# Tuning an antibody against FlgN, swap by swap

A tryptophan sits in an acidic loop of the bacterial flagellar protein FlgN, between helices carrying lysine, arginine and leucine. This patch was the target for an antibody Fv. Every structure and binding effect below came from a predictive model, so they are plausible estimates rather than measurements.

FlgN sequence: MPGYFLSFALANEVFQPSDRLVLLKRREELYRKLLELSQRQFVESETREWDWLLDLKQKCIDELMKLDELENQWNEIHRLDYSPQELETLQNLESLLGRLLESEEATENSMNLEKQFLSKEMSQLRQQVHYSQGSKNPTPGRTKKIY

Starting antibody: VH: QVQLQQSDAELVKPGASVKISCKASGYTFTSYSMHWAKQKPEQGLEWIGYIYPGNGKTKYNEKFKGKATLTADKSSSTAYMQLNSLTSEDSAVYFCKRTRSKHWGQGTTLTVSS VL: DIQMTQSPASLSVSVGETVTITCRASENILEALAWYQQKQGKSPQLLVYAGDNLADGVPSRFSGSGSGTQYSLKINSLQSEDFGSYYCQHVLSAPRTFGGGTRLEIK

Numbering runs sequentially along each chain. Antibody residues are marked heavy or light, and unmarked residues belong to FlgN. Each variant was built from, and compared with, the best design so far, called the reference.

## 1. Heavy R100N

Heavy R100, in CDR-H3, lay against D51 and W52 and formed a salt bridge with D55. The swap to asparagine was favored by the calculation and became the reference.

Asparagine gave up the bridge but hydrogen-bonded to D51 and W52 while staying close against them. Light S93 lost its bond to R40. A short amide probably suited this loop better than a long, charged arm.

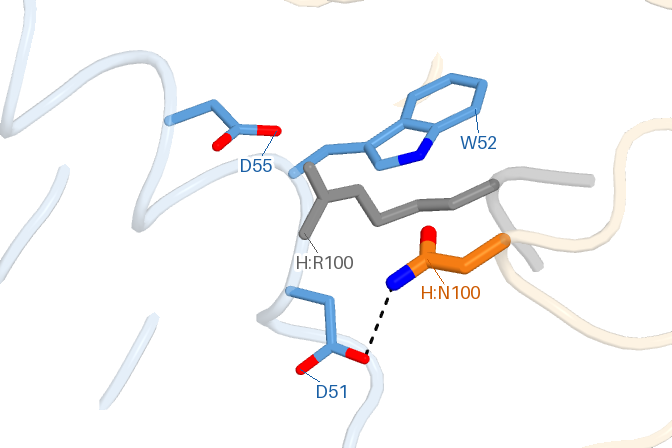
Heavy R100N beside D51, W52 and D55, with the old side chain gray, the new one orange and target residues blue. In every panel, a dashed line is a polar contact in that particular model; the discussion ignores those that don't recur across predictions.

## 2. Light R96H

Light R96, in CDR-L3, made a salt bridge with E49. Histidine scored level with the reference and was not kept.

The ring touched E49 without a bridge. Light S93 regained its bond to R40 while heavy N100 lost its bond to W52, so gains and losses may have cancelled.

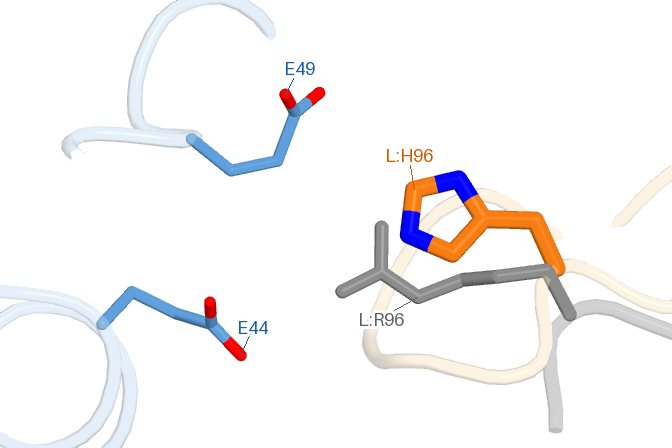
Light R96H with E44 and E49.

## 3. Heavy Y50D, heavy Y52T and light L92I

In CDR-H2, heavy Y50 hydrogen-bonded to E44 and touched T47 and E49, while heavy Y52 covered E46, T47 and R48. Light L92, in CDR-L3, rested against R40. Together, the swaps were computed to be unfavorable and were dropped.

The model could not place this variant reliably. Removing both rings and adding a carboxylate near glutamates were plausible costs, though no single swap could be blamed.

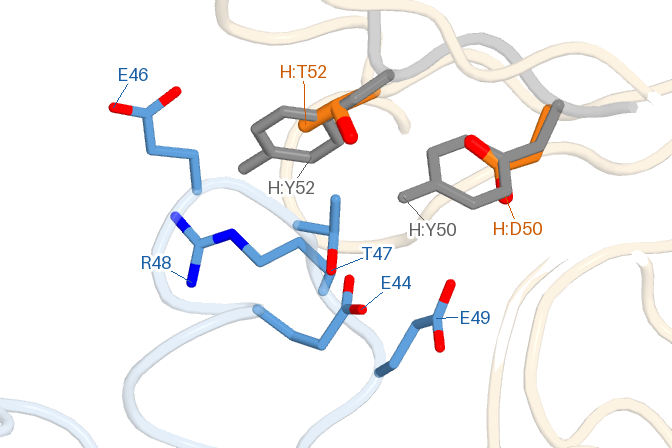
Heavy Y50D and heavy Y52T with E44, E46, T47, R48 and E49.

## 4. Heavy Y52L, light A34V and light D52Y

Heavy Y52 lay along E46 to R48, light A34 in CDR-L1 touched W52, and light D52 in CDR-L2 paired with K59. The predicted effect was strongly negative, so the reference stood.

No trustworthy binding pose emerged. Valine may have crowded W52, or the other swaps may have cost useful contacts.

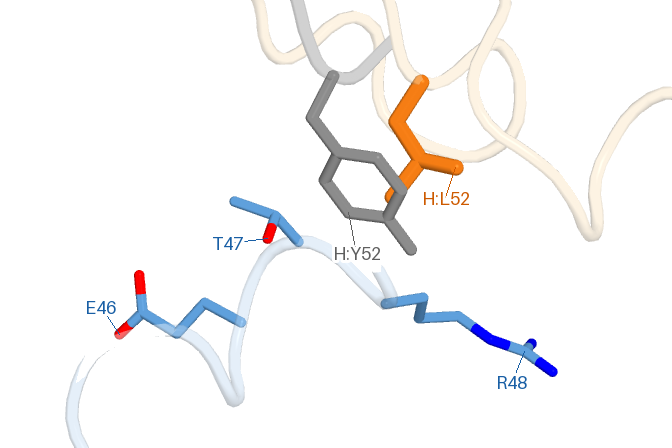
Heavy Y52L with E46, T47 and R48.

## 5. Light D52N

This swap changed only light D52, the salt-bridge partner of K59. The calculation showed no real preference, and aspartate stayed.

Asparagine hydrogen-bonded to K59 instead, suggesting that a polar partner was enough here, even without a charge.

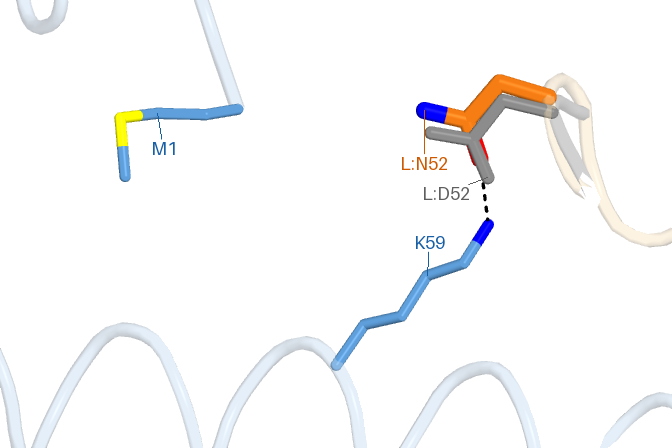
Light D52N with M1 and K59.

## 6. Light R96K

Light R96, still bridged to E49, was changed to lysine. This variant scored above the reference and replaced it.

Lysine lay against E49 and formed salt bridges with both E49 and D51. Heavy N100 traded its close fit against D51 for hydrogen bonds involving backbone atoms at D51 and W52, and light Y49 met D55. Since arginine and histidine had tied, the gain probably came from where lysine placed its charge.

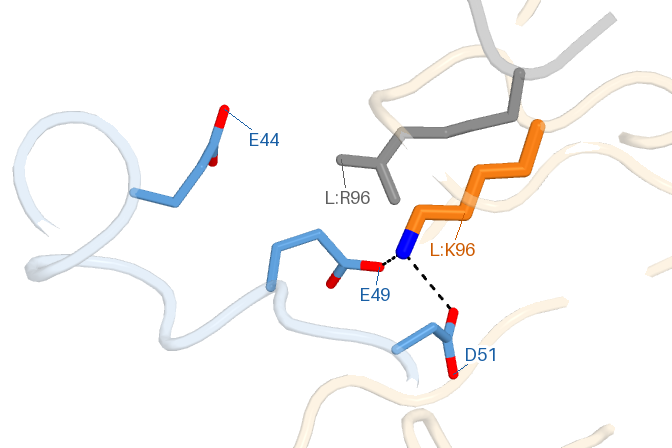
Light R96K with E44, E49 and D51.

## 7. Heavy S31I, heavy S33D and light A50G

In CDR-H1, heavy S31 grazed R48, and heavy S33 hydrogen-bonded to E49 and the T47 backbone. Light A50, in CDR-L2, touched L56 and bonded to K59 through its own backbone. The combination was heavily disfavored by the calculation and set aside.

Its placement on FlgN was uncertain. Aspartate beside E49 could have been repelled, but that swap was never tested alone.

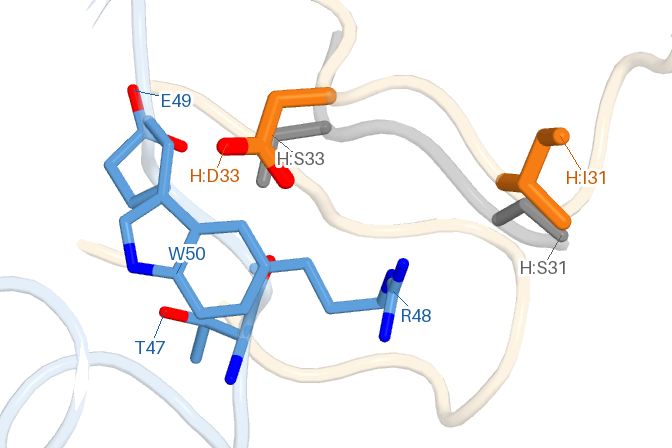
Heavy S31I and heavy S33D, overlaid on the earlier design's pose, with T47, R48, E49 and W50.

## 8. Heavy T99W, heavy S101G and light N53F

In CDR-H3, heavy T99 hydrogen-bonded to E49 and heavy S101 brushed D51 and W52. Light N53, in CDR-L2, hydrogen-bonded to K59. The variant scored far below the reference and went no further.

The model settled on no convincing arrangement. Bulky rings in place of small polar groups may have been hard to accommodate, and glycine may have loosened the loop.

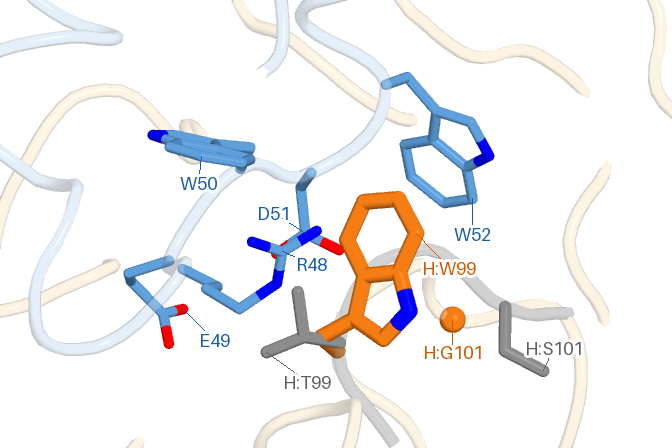
Heavy T99W and heavy S101G, overlaid on the earlier design's pose, with R48, E49, W50, D51 and W52.

## 9. Light V91T

Light V91, in CDR-L3, sat against D51 and W52. Threonine was computed to be roughly neutral, leaving the reference unchanged.

It kept the contact with D51 but not W52. Heavy N100 lost a hydrogen bond to W52, while heavy K57 moved against E46. Threonine's valine-like shape likely made the exchange tolerable.

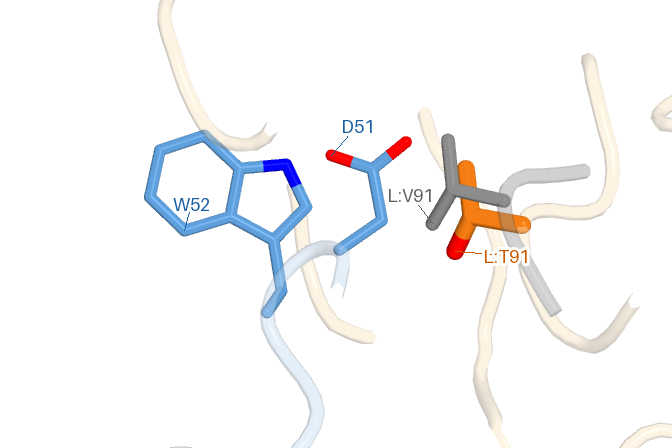
Light V91T with D51 and W52.

## 10. Light L92V

Light L92, which leaned on R40, was shortened to valine. The predicted effect was large and negative, and leucine was retained.

Valine touched both R40 and W52. Heavy Y50 and heavy Y52 gained hydrogen bonds, while contacts slipped at heavy Y52, heavy K57 and heavy N100. These mixed changes did not explain so large a drop.

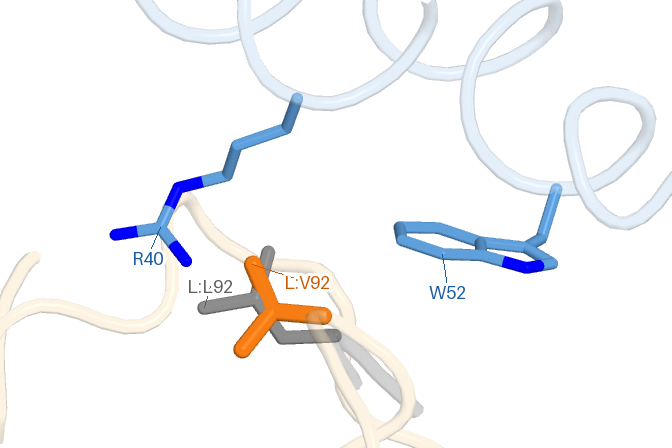
Light L92V with R40 and W52.

## 11. Light L92D

The same leucine beside R40 was next changed to aspartate. The calculation disfavored this swap, and it was discarded.

Aspartate stayed against R40 and even added a salt bridge. Taken with valine, this suggested that leucine's reach and nonpolar shape mattered more than charge pairing.

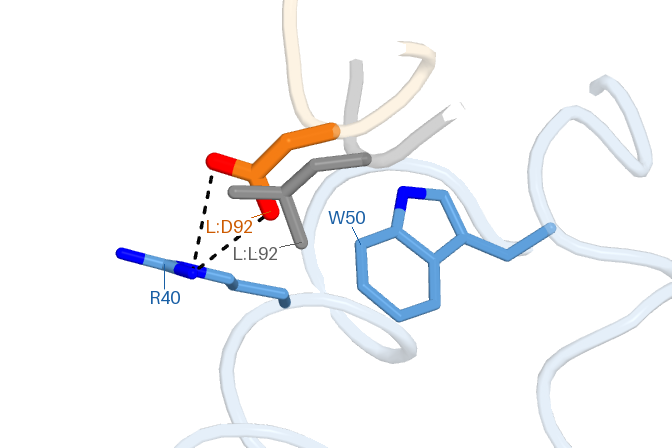
Light L92D with R40 and W50.

## 12. Heavy N100G

Heavy N100 nestled against W52 and hydrogen-bonded to it and to D51. Glycine was computed to be highly unfavorable, so asparagine remained.

Only a faint contact with D51 survived, and light N53 lost its bond to K59. With arginine also trailing asparagine, this position seemed to need a compact polar side chain.

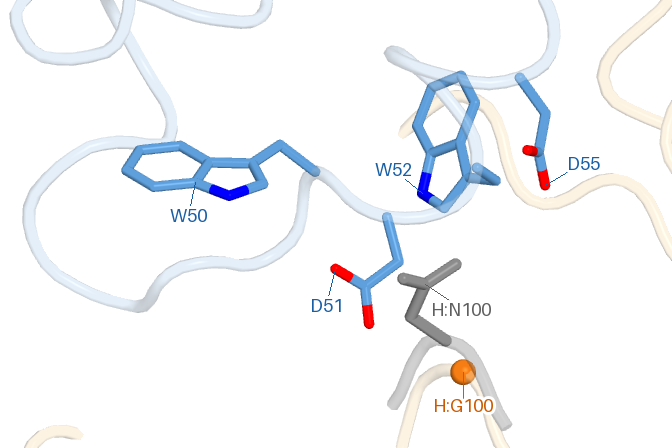
Heavy N100G with W50, D51, W52 and D55.

## 13. Heavy S33K, light D52N and light N53I

Heavy S33 bonded to E49 and the T47 backbone, while light D52 and light N53 both engaged K59. This set scored below the reference and was not carried forward.

The new lysine bridged E44 and E49, but heavy H35 and heavy Y50 lost hold of E49, and heavy N100 lost its backbone bond to D51. At K59, the asparagine hydrogen-bonded, the isoleucine merely touched, and light E31 gained a salt bridge. Light D52N had been neutral alone, so suspicion fell on the other swaps or the combination.

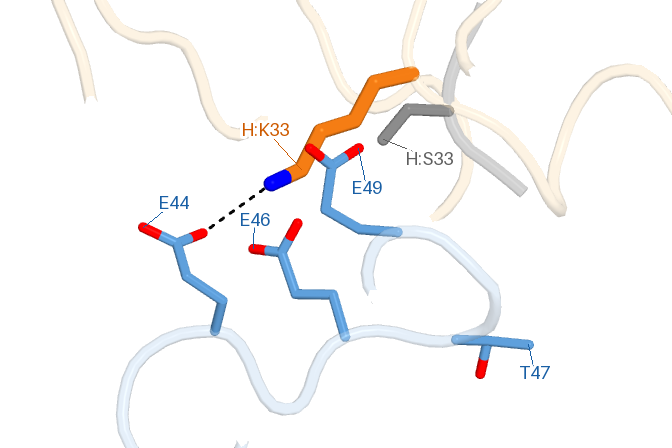
Heavy S33K with E44, E46, T47 and E49.

## 14. Light E31F

Light E31, in CDR-L1, formed a salt bridge with K33. Phenylalanine was strongly disfavored by the calculation and left behind.

No dependable pose was found. This lone swap may have removed an anchoring charge, introduced too much bulk, or both.

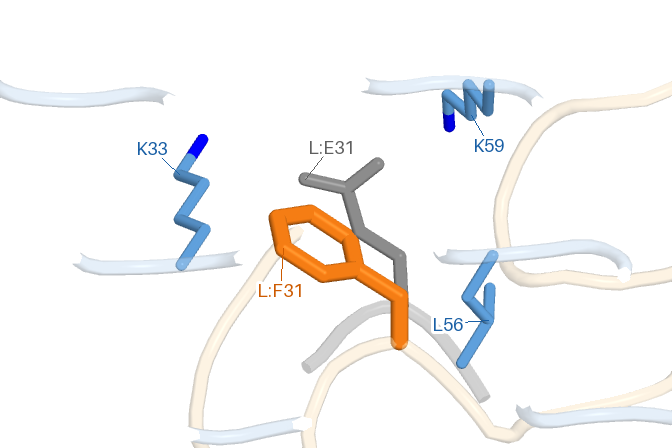
Light E31F with K33, L56 and K59.

## 15. Heavy S31G

Heavy S31 made only glancing contact with R48. The predicted effect of glycine was negligible, and serine stayed.

Glycine skimmed R48 in much the same way, so the serine side chain probably contributed little.

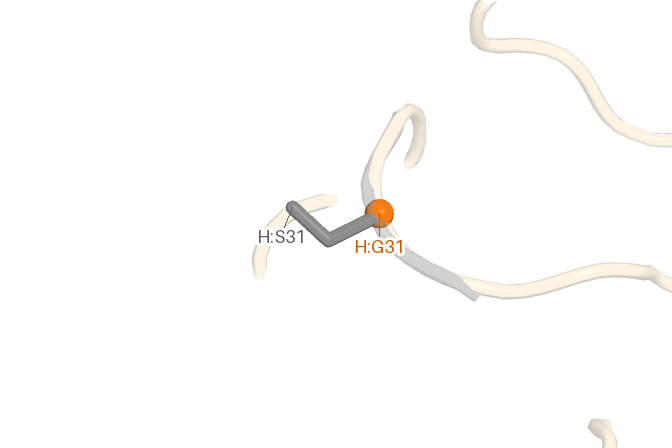
Heavy S31G, with no target residue near enough to be drawn.

## 16. Heavy H35Y, light N53S and light V91T

Heavy H35, in CDR-H1, hydrogen-bonded to E49, light N53 bonded to K59, and light V91 touched D51 and W52. The trio was computed to be favorable and became the reference.

Tyrosine gave up E49 and just reached D51. Serine kept the bond to K59, threonine touched D51 and W52, and heavy N100 lost a bond to W52. The contacts offered no clear reason for the gain. Light V91T had been neutral alone, pointing to the other swaps or a joint effect.

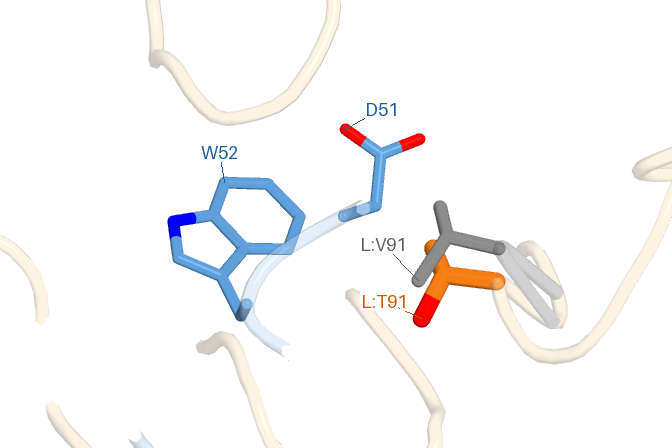
Light V91T with D51 and W52.

## 17. Light S93N

Light S93, in CDR-L3, hydrogen-bonded to R40. Asparagine scored about even with the reference and was not adopted.

It rested against R40 without the hydrogen bond, suggesting that this bond was dispensable.

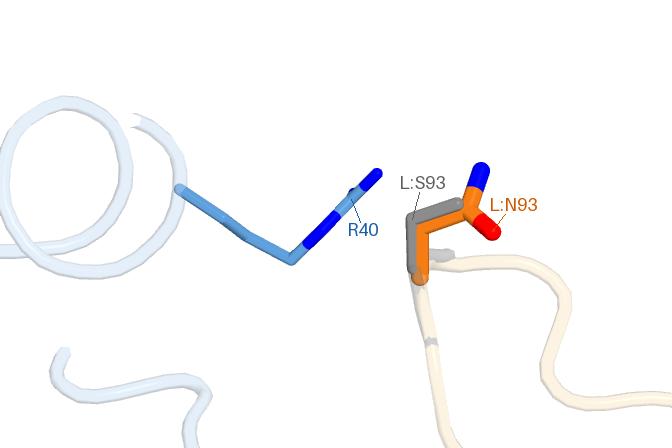
Light S93N with R40.

## The best design and what FlgN wants

Variant 16 was the best overall, carrying heavy H35Y and R100N with light N53S, V91T and R96K. It scored far above the starting antibody, although its modelled interface was only moderately certain.

Final antibody: VH: QVQLQQSDAELVKPGASVKISCKASGYTFTSYSMYWAKQKPEQGLEWIGYIYPGNGKTKYNEKFKGKATLTADKSSSTAYMQLNSLTSEDSAVYFCKRTNSKHWGQGTTLTVSS VL: DIQMTQSPASLSVSVGETVTITCRASENILEALAWYQQKQGKSPQLLVYAGDSLADGVPSRFSGSGSGTQYSLKINSLQSEDFGSYYCQHTLSAPKTFGGGTRLEIK

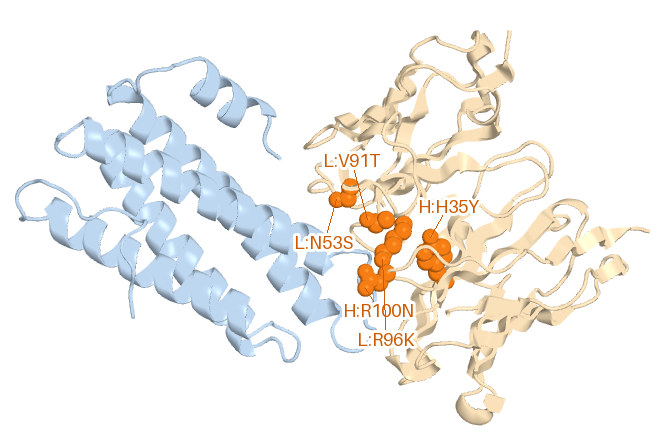
The final complex, with FlgN pale blue, the antibody pale orange and side chains that differ from the start as orange spheres.

The predictions favored a close polar fit to the loop from E49 to W52. The clearest preferences were asparagine at heavy 100, bonding to D51 and W52, and lysine at light 96, bridging E49 and D51. Light L46, light Y49 and light T91 surrounded W52. Heavy S33, heavy Y50 and heavy Y52 held the stretch from E46 to E49, though their swaps were only tested in combinations.

Along the helices, the predictions favored leucine at light 92 against R40, glutamate at light 31 opposite K33, and small polar side chains at light 52 and light 53 facing K59. Heavy 31 and light 93 tolerated modest changes.

The calculations argued against glycine at heavy 100, valine or aspartate at light 92, phenylalanine at light 31, and combinations that removed CDR-H2 tyrosines or put bulky groups on small polar sites. An extra salt bridge was no guarantee of stronger predicted binding: charge seemed to help only where the side chain also fit.